# Minibinder interface review: RNA polymerase sigma-35 factor

The target was RNA polymerase sigma-35 factor from Bacillota.

Target sequence: MLLSDVLGTENDEIYKIIEEEIDKNLLFMALDKLSDREKQIMELRFGLSTRGNEKTQKEVANILGISQSYISRLEKKIISRLKKEMKKFV

Starting binder sequence: MKSKEEIIEEIREFVRKRAKKYGVPEKEAELLEKVAIEALREYGYNAKGIYRAIFITKLYINYNYGKDR

The predicted pose of the binder on its target:
């Protein structure tokens, strides 16, 4: 166990920078090509505004009253595009 | 306020630690690192770019190497 694990969470500095940003709509622009609903889903899923407090697809589905399969399809869509972008670096 | 270089290194460390935690092969982790750093260049060496870099890193690793979806 690293000393950083005892004194605080890893990468606290990058989450602190996000937390200190007063224009939250500017942060959501980083998730371009998603609807406002889709951005909300991703924010909860990956703890983007909660210092990395991630939730499973099932947990997010329960919180928002939507289907887990919808979240799964959304993630697959985004991943497909990301994989195409990654090929530019090979 | 963090410098550009400090932000880049924080994102590198984030990607490397998460990739190691989830068992991502080293070569694939290096590729993901490049993608995350490009997100910083594209969206800014600030909160917006950090937000994007974290998002794509977590999405990619959780989708390909995560147990829970």
């Amino acid at each position: 166990m690293l000393l950083s694990d005892v004194l605080g969470t890893e990468n606290d500095e990058i989450y602190k920078i996000i937390e200190e940003e007063i224009d939250k709509n500017l942060l959501f622009m980083a998730l371009d090509k998603l609807s406002d609903r889709e951005k909300q889903i991703m924010e909860l899923r990956f703890g983007l505004s909660t210092r990395g407090n991630e939730k499973t697809q099932k947990e997010v589905a329960n919180i928002l009253g939507i289907s887990q399969s919808y979240i799964s399809r959304l993630e697959k869509k985004i991943i497909s595009r990301l994989k195409k972008e990654m090929k530019k670096f090979v | 306020m963090k410098s550009k270089e400090e932000i880049i290194e924080e994102i590198r460390e984030f990607v490397r630690k998460r990739a190691k935690k989830y068992g991502v092969p080293e070569k694939e982790a290096e590729l993901l690192e490049k993608v995350a750093i490009e997100a910083l260049r594209e969206y800014g060496y600030n909160a917006k770019g950090i937000y994007r870099a974290i998002f794509i890193t977590k999405l990619y690793i959780n989708y390909n190497y995560g147990k829970d979806r």

All structures and binding effects here were predicted rather than measured, and experiments might show otherwise.

## Helices 2 and 3 on the target's nonpolar surface

The first design carried L59I in binder helix 3, where Leu59 lay against target Phe46, Glu75, Ile78 and Ile79. It ranked higher than the start and became the parent. Ile59 kept the same partners, while binder Tyr60 and Asn62 lost contacts. The earlier branching of isoleucine may have fitted this mostly nonpolar site better, but the contacts alone did not explain the gain.

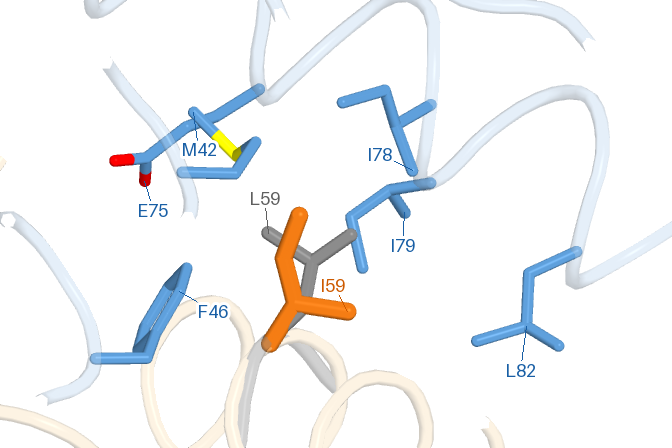
L59I near target Phe46, Ile78 and Ile79, with the old side chain gray, the new one orange and target residues blue. The close-ups each come from a single predicted structure, whose polar contacts are dashed; only those that persist from model to model count as bonds in the text.

L31A shortened a helix 2 leucine that touched target Met86, Phe89 and Val90. Predicted affinity fell, and the parent was kept. Ala31 reached only Met86, so the methyl group probably left this hydrophobic patch less well covered.

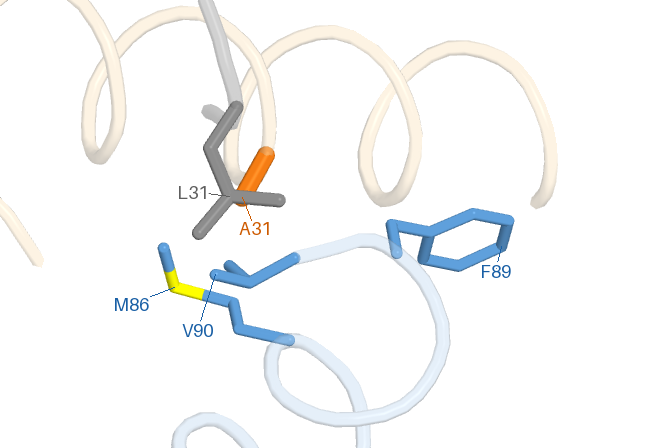
L31A beside target Met86, Phe89 and Val90.

The next design combined E38Q, R52S and Y63H. Binder Glu38 had rested on target Phe89 and Tyr63 on target Lys76 and Ile79, while Arg52 had formed a hydrogen bond to the target's Ala30 backbone and a salt bridge with its Asp32. The combination ranked far lower. Gln38 retained Phe89, His63 kept only Ile79, and Ser52 merely grazed target residues 28 to 30. Losing the arginine's polar bonds may have mattered, though no mutation could be singled out.

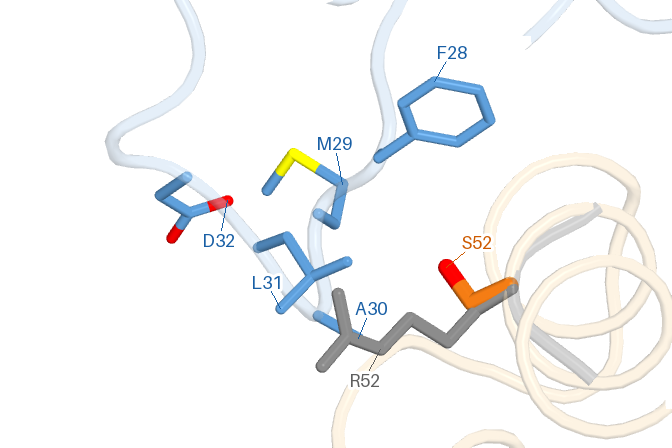
R52S near target Phe28, Ala30 and Asp32.

R52Y put an aromatic ring in place of that same arginine, the partner of target Ala30 and Asp32. Predicted affinity was about unchanged, and the parent stayed. Tyr52 settled on target Leu31 and the binder shifted: helix 2 gained contacts with target Leu82, Glu85 and Met86, while helix 1 lost contacts with target Ile14. The new packing apparently offset what was given up.

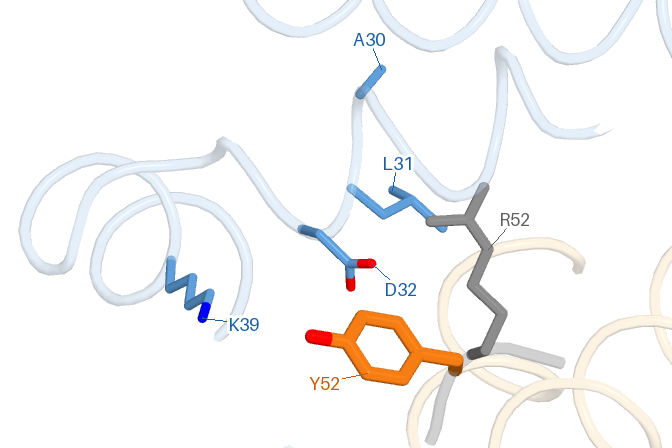
R52Y near target Ala30, Leu31 and Asp32.

## The binder's termini and contacts near target Ile14 and Asp32

K2N, I54F and R69T came together. Binder Lys2 had paired with target Glu13 and touched Ile17, Ile54 had lain on target Ile14 and Tyr15, and the terminal Arg69 had only brushed the target. The set was computed to be strongly unfavorable. No reliable binding arrangement emerged, leaving the lost salt bridge and the bulkier ring as possible but unseparated causes.

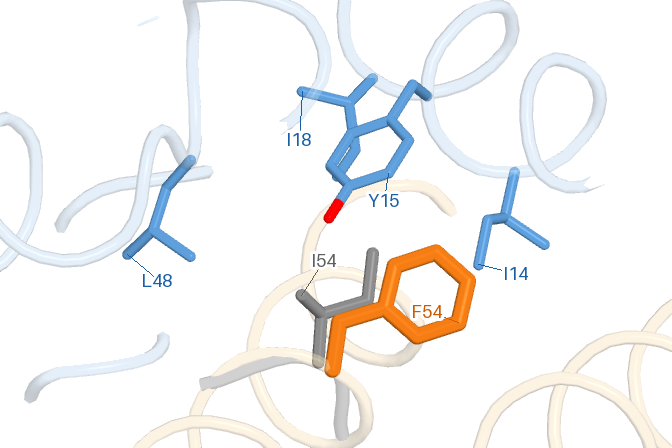
I54F overlaid on the parent's pose, near target Ile14, Tyr15 and Leu48.

Y43F removed the hydroxyl from a helix 2 tyrosine that touched target Ala30 and hydrogen-bonded to Asp32. Predicted affinity fell sharply. Phe43 held no lasting contact, and binder Tyr51 slipped off target Ala30 and Leu31, suggesting that the hydroxyl helped position this edge of the interface.

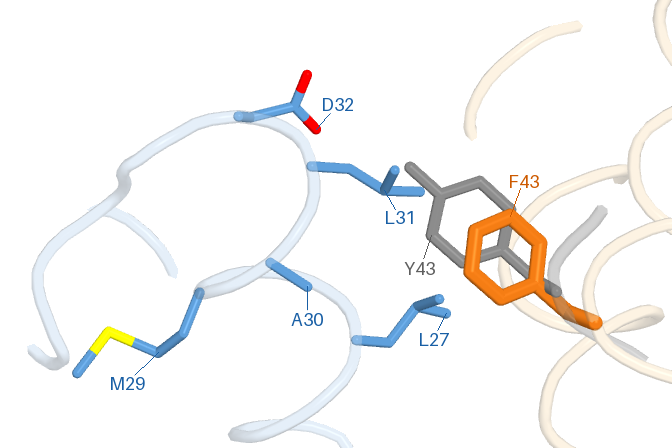
Y43F near target Ala30, Leu31 and Asp32.

## Helix 3 around target Phe46

F55L changed a helix 3 phenylalanine that sat among target Leu31, Met42, Phe46, Leu48 and Ile78. The design ranked far below the parent and could not be placed on the target with confidence. In this parent's orientation, leucine was perhaps too small to span the pocket.

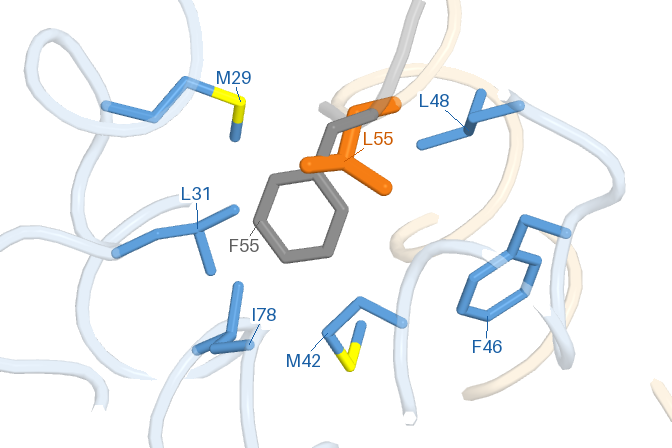
F55L among target Leu31, Met42, Phe46, Leu48 and Ile78.

I59T introduced a hydroxyl where binder Ile59 met target Phe46, Glu75, Ile78 and Ile79. This was predicted to diminish binding greatly, and the modelled complex was uncertain. Threonine branches as isoleucine does, but is smaller and polar, which likely suited this greasy site poorly.

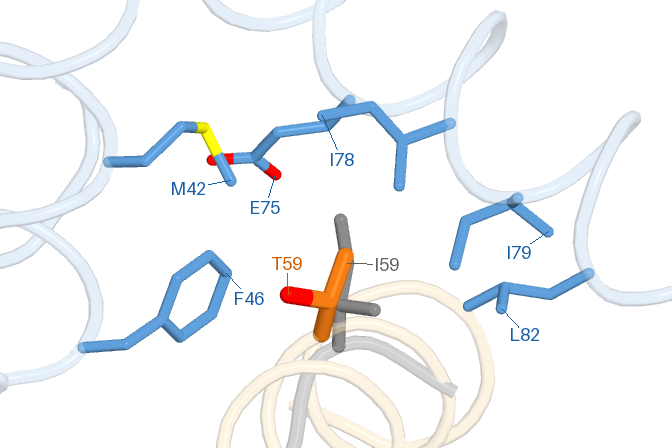
I59T among target Phe46, Glu75, Ile78 and Ile79.

Another design joined E38Q, A47P and I59A. Binder Glu38 had touched target Phe89, Ala47 had met target Ile17 and Glu21, and Ile59 had filled the site beside target Phe46. Predicted affinity fell steeply, with no dependable pose to inspect. Alanine could have left a cavity and proline could have disturbed helix 3, but their effects were not isolated.

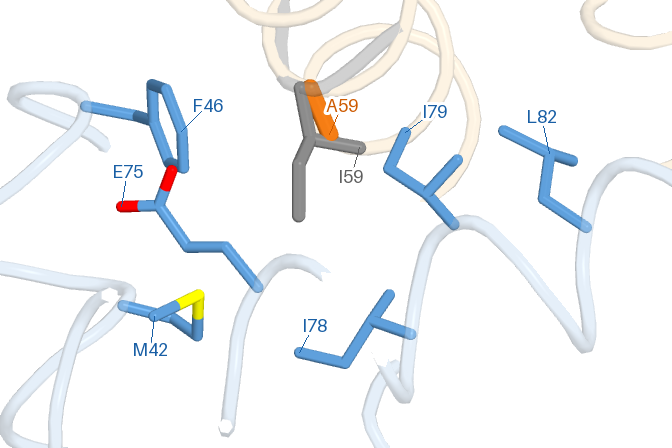
I59A overlaid on the parent's pose, near target Phe46, Ile78 and Ile79.

## Contacts near target Leu82 and Asp32

I56L swapped isomers at a helix 3 position that touched target Leu82. The design ranked lower. Leu56 still met Leu82, while binder Tyr51 lost its hydrogen bond to target Glu43. The local contacts offered no clear explanation.

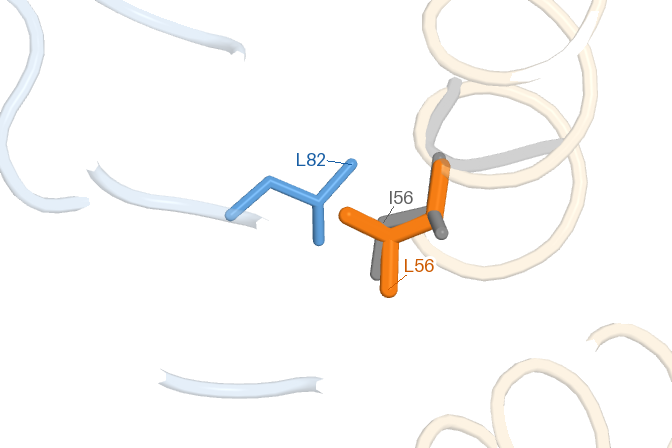
I56L beside target Leu82.

Y43K placed a positive charge where binder Tyr43 touched target Ala30 and hydrogen-bonded to Asp32. It was computed to be highly unfavorable. Lys43 did form a salt bridge with Asp32, but lacked the tyrosine's packing. Together with Y43F, this suggested that the position needed both ring and hydroxyl.

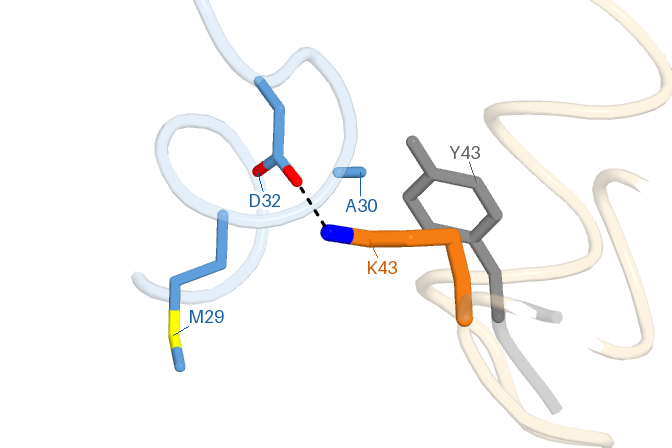
Y43K near target Met29, Ala30 and Asp32.

L31A, R52Y and I56L were then combined on the parent, which still carried only L59I. Binder Leu31 had covered target Met86, Phe89 and Val90, Arg52 had bonded to target Ala30 and Asp32, and Ile56 had touched target Leu82. The trio was predicted to boost binding and became the new parent, although none had helped alone.

The binder shifted much as it had with R52Y. Tyr52 lay on target Leu31, Leu56 reached target Leu27 and Leu31 as well as Leu82, and Ala31 touched target Met86 and Phe89. The tyrosine probably drove the shift, creating a setting that better suited the other mutations.

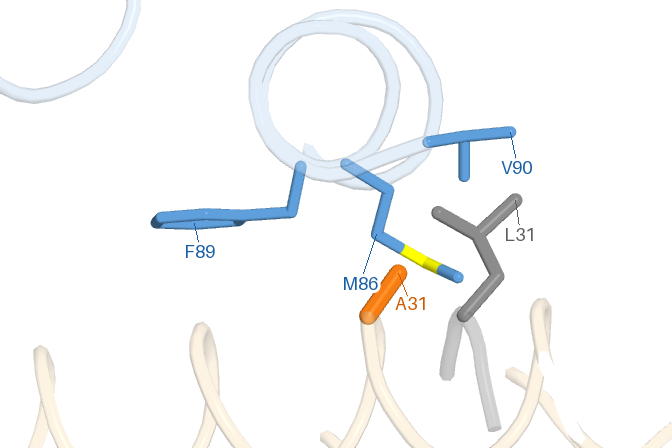
L31A, from the combined design, beside target Met86, Phe89 and Val90.

## Helix 3 along target Arg45, Phe46 and Ile79

I59W enlarged the binder isoleucine lodged against target Phe46, Glu75, Ile78 and Ile79. The design ranked far lower and yielded no trustworthy complex. The indole was probably too bulky for a site that had accommodated leucine and isoleucine.

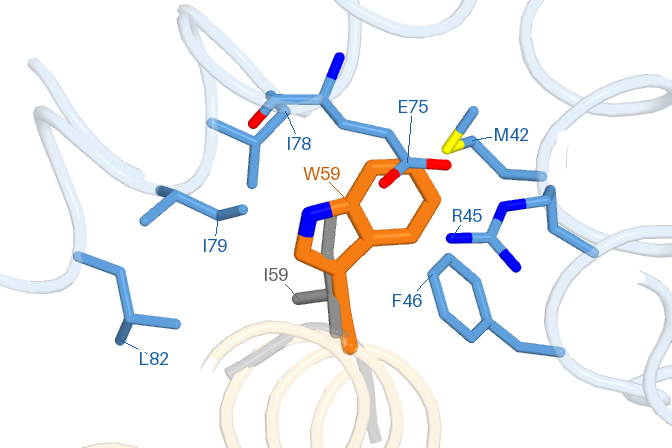
I59W overlaid on the parent's pose, among target Phe46, Glu75, Ile78 and Ile79.

E42Q, I54M and N62H were made together. In the parent, Glu42 touched target Phe28, Ile54 touched target Leu48, and Asn62 hydrogen-bonded to target Arg45 while resting on Phe46. Predicted affinity fell by a wide margin. Gln42 and His62 kept their partners, but Met54 had no stable contact, and binder Glu38 lost its salt bridge to target Lys88. The flexible methionine was a plausible but unproven cause.

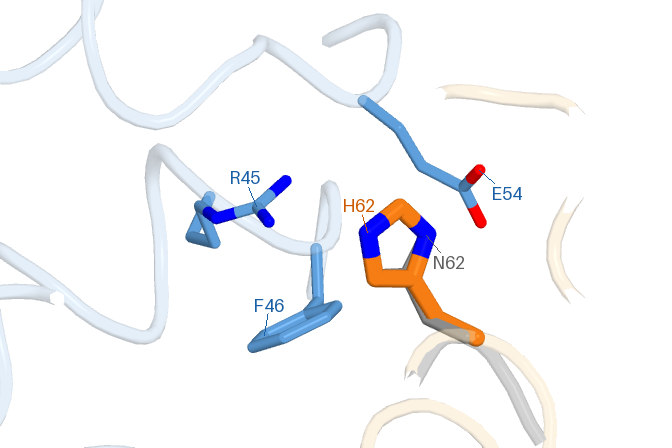
N62H near target Arg45, Phe46 and Glu54.

F55L was made on the current parent, where Phe55 again contacted target Leu31, Met42, Phe46, Leu48 and Ile78. This time it was computed to be favorable and was carried forward. Leu55 kept Met42, Phe46 and Leu48, and binder Tyr63 gained target Lys83. With Tyr52 and Leu56 now covering target Leu31, the large ring may have become dispensable, and a smaller side chain may have let the shifted helix settle.

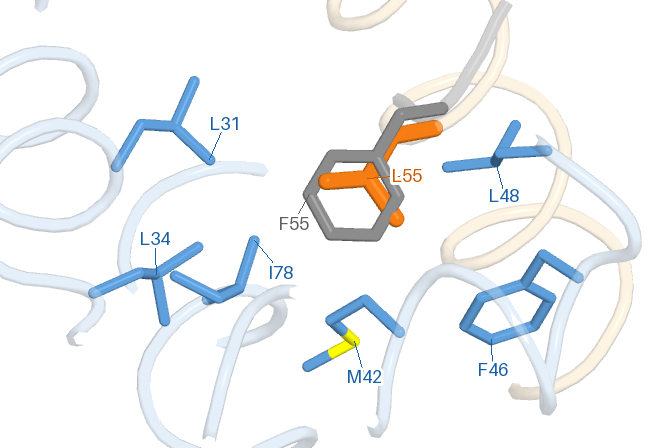
F55L near target Leu31, Met42, Phe46 and Leu48.

Y63L replaced the tyrosine near the end of helix 3 that leaned on target Ile79 and Lys83. It was predicted to diminish binding substantially. Leu63 touched target Glu75 instead, binder Ile59 lost that same residue, and binder Asn62 traded its hydrogen bond with target Arg45 for one with Glu54. The ring's reach probably helped hold this end of the helix in place.

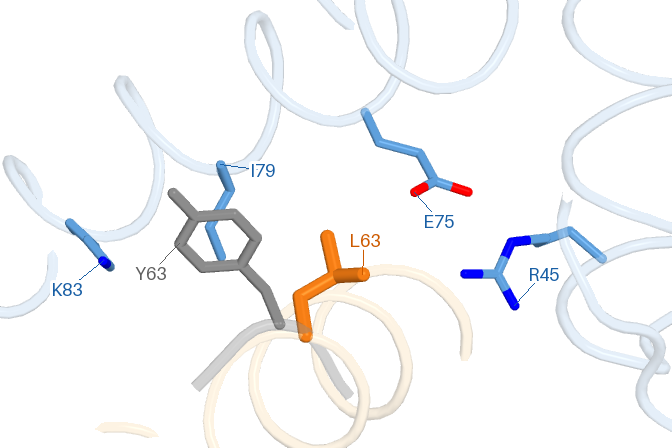
Y63L near target Glu75, Ile79 and Lys83.

## Helix 2 against target Met86

L32R, V35E and E42Q altered helix 2. Binder Leu32 had touched target Met86, Val35 had nestled among target Leu82, Glu85, Met86 and Phe89, and Glu42 had met target Phe28. The design ranked far lower, and its placement was unresolved. Burying charges on a nonpolar patch, with a carboxylate close to target Glu85, was a likely cost, though the mutations were not tested separately.

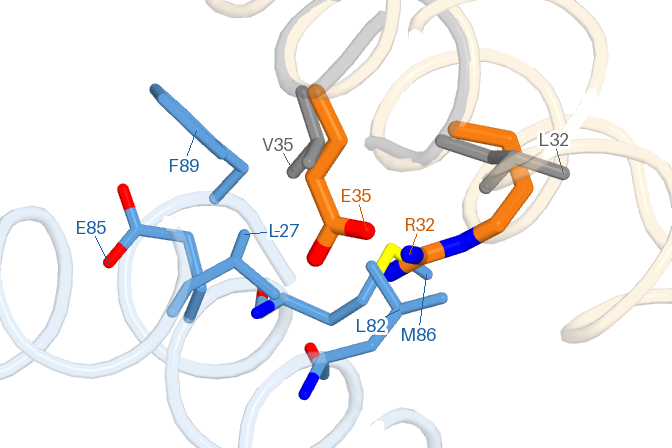
V35E and L32R overlaid on the parent's pose, near target Leu82, Glu85, Met86 and Phe89.

## The interface as a whole

The best design carried L31A, R52Y, F55L, I56L and L59I. It ranked far higher than the start, and its interface was predicted with confidence.

Final binder sequence: MKSKEEIIEEIREFVRKRAKKYGVPEKEAEALEKVAIEALREYGYNAKGIYYAILLTKIYINYNYGKDR

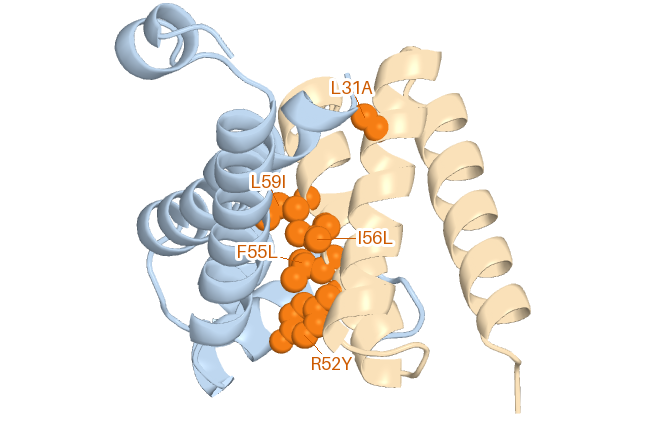
The final complex, with the target pale blue, the binder pale orange and side chains that differ from the start as orange spheres.

The predictions favored a helix 3 face of medium-sized aliphatic side chains: Ile59 against target Phe46, Ile78 and Ile79, Leu55 against target Met42, Phe46 and Leu48, and Leu56 against target Leu27, Leu31 and Leu82. Both leucines, like Ala31, were favored only in the shifted pose that came with Tyr52, so they should be judged in that context.

Around this core, the models preferred tyrosine at binder position 43, to pack and hydrogen-bond at target Asp32, and at 63, to cover target Ile79 and Lys83. Nonpolar Leu32 and Val35 covered the target's Met86 patch, while binder Arg18, Lys58 and Asn62 supplied polar contacts to target Glu54 and Arg45. The predictions argued against polar or oversized residues at 59 and against replacing Tyr43 or Tyr63. Less certainly, because the evidence came from combined mutations, they also disfavored alanine at 59, replacement of Ile54, and charges at 32 and 35.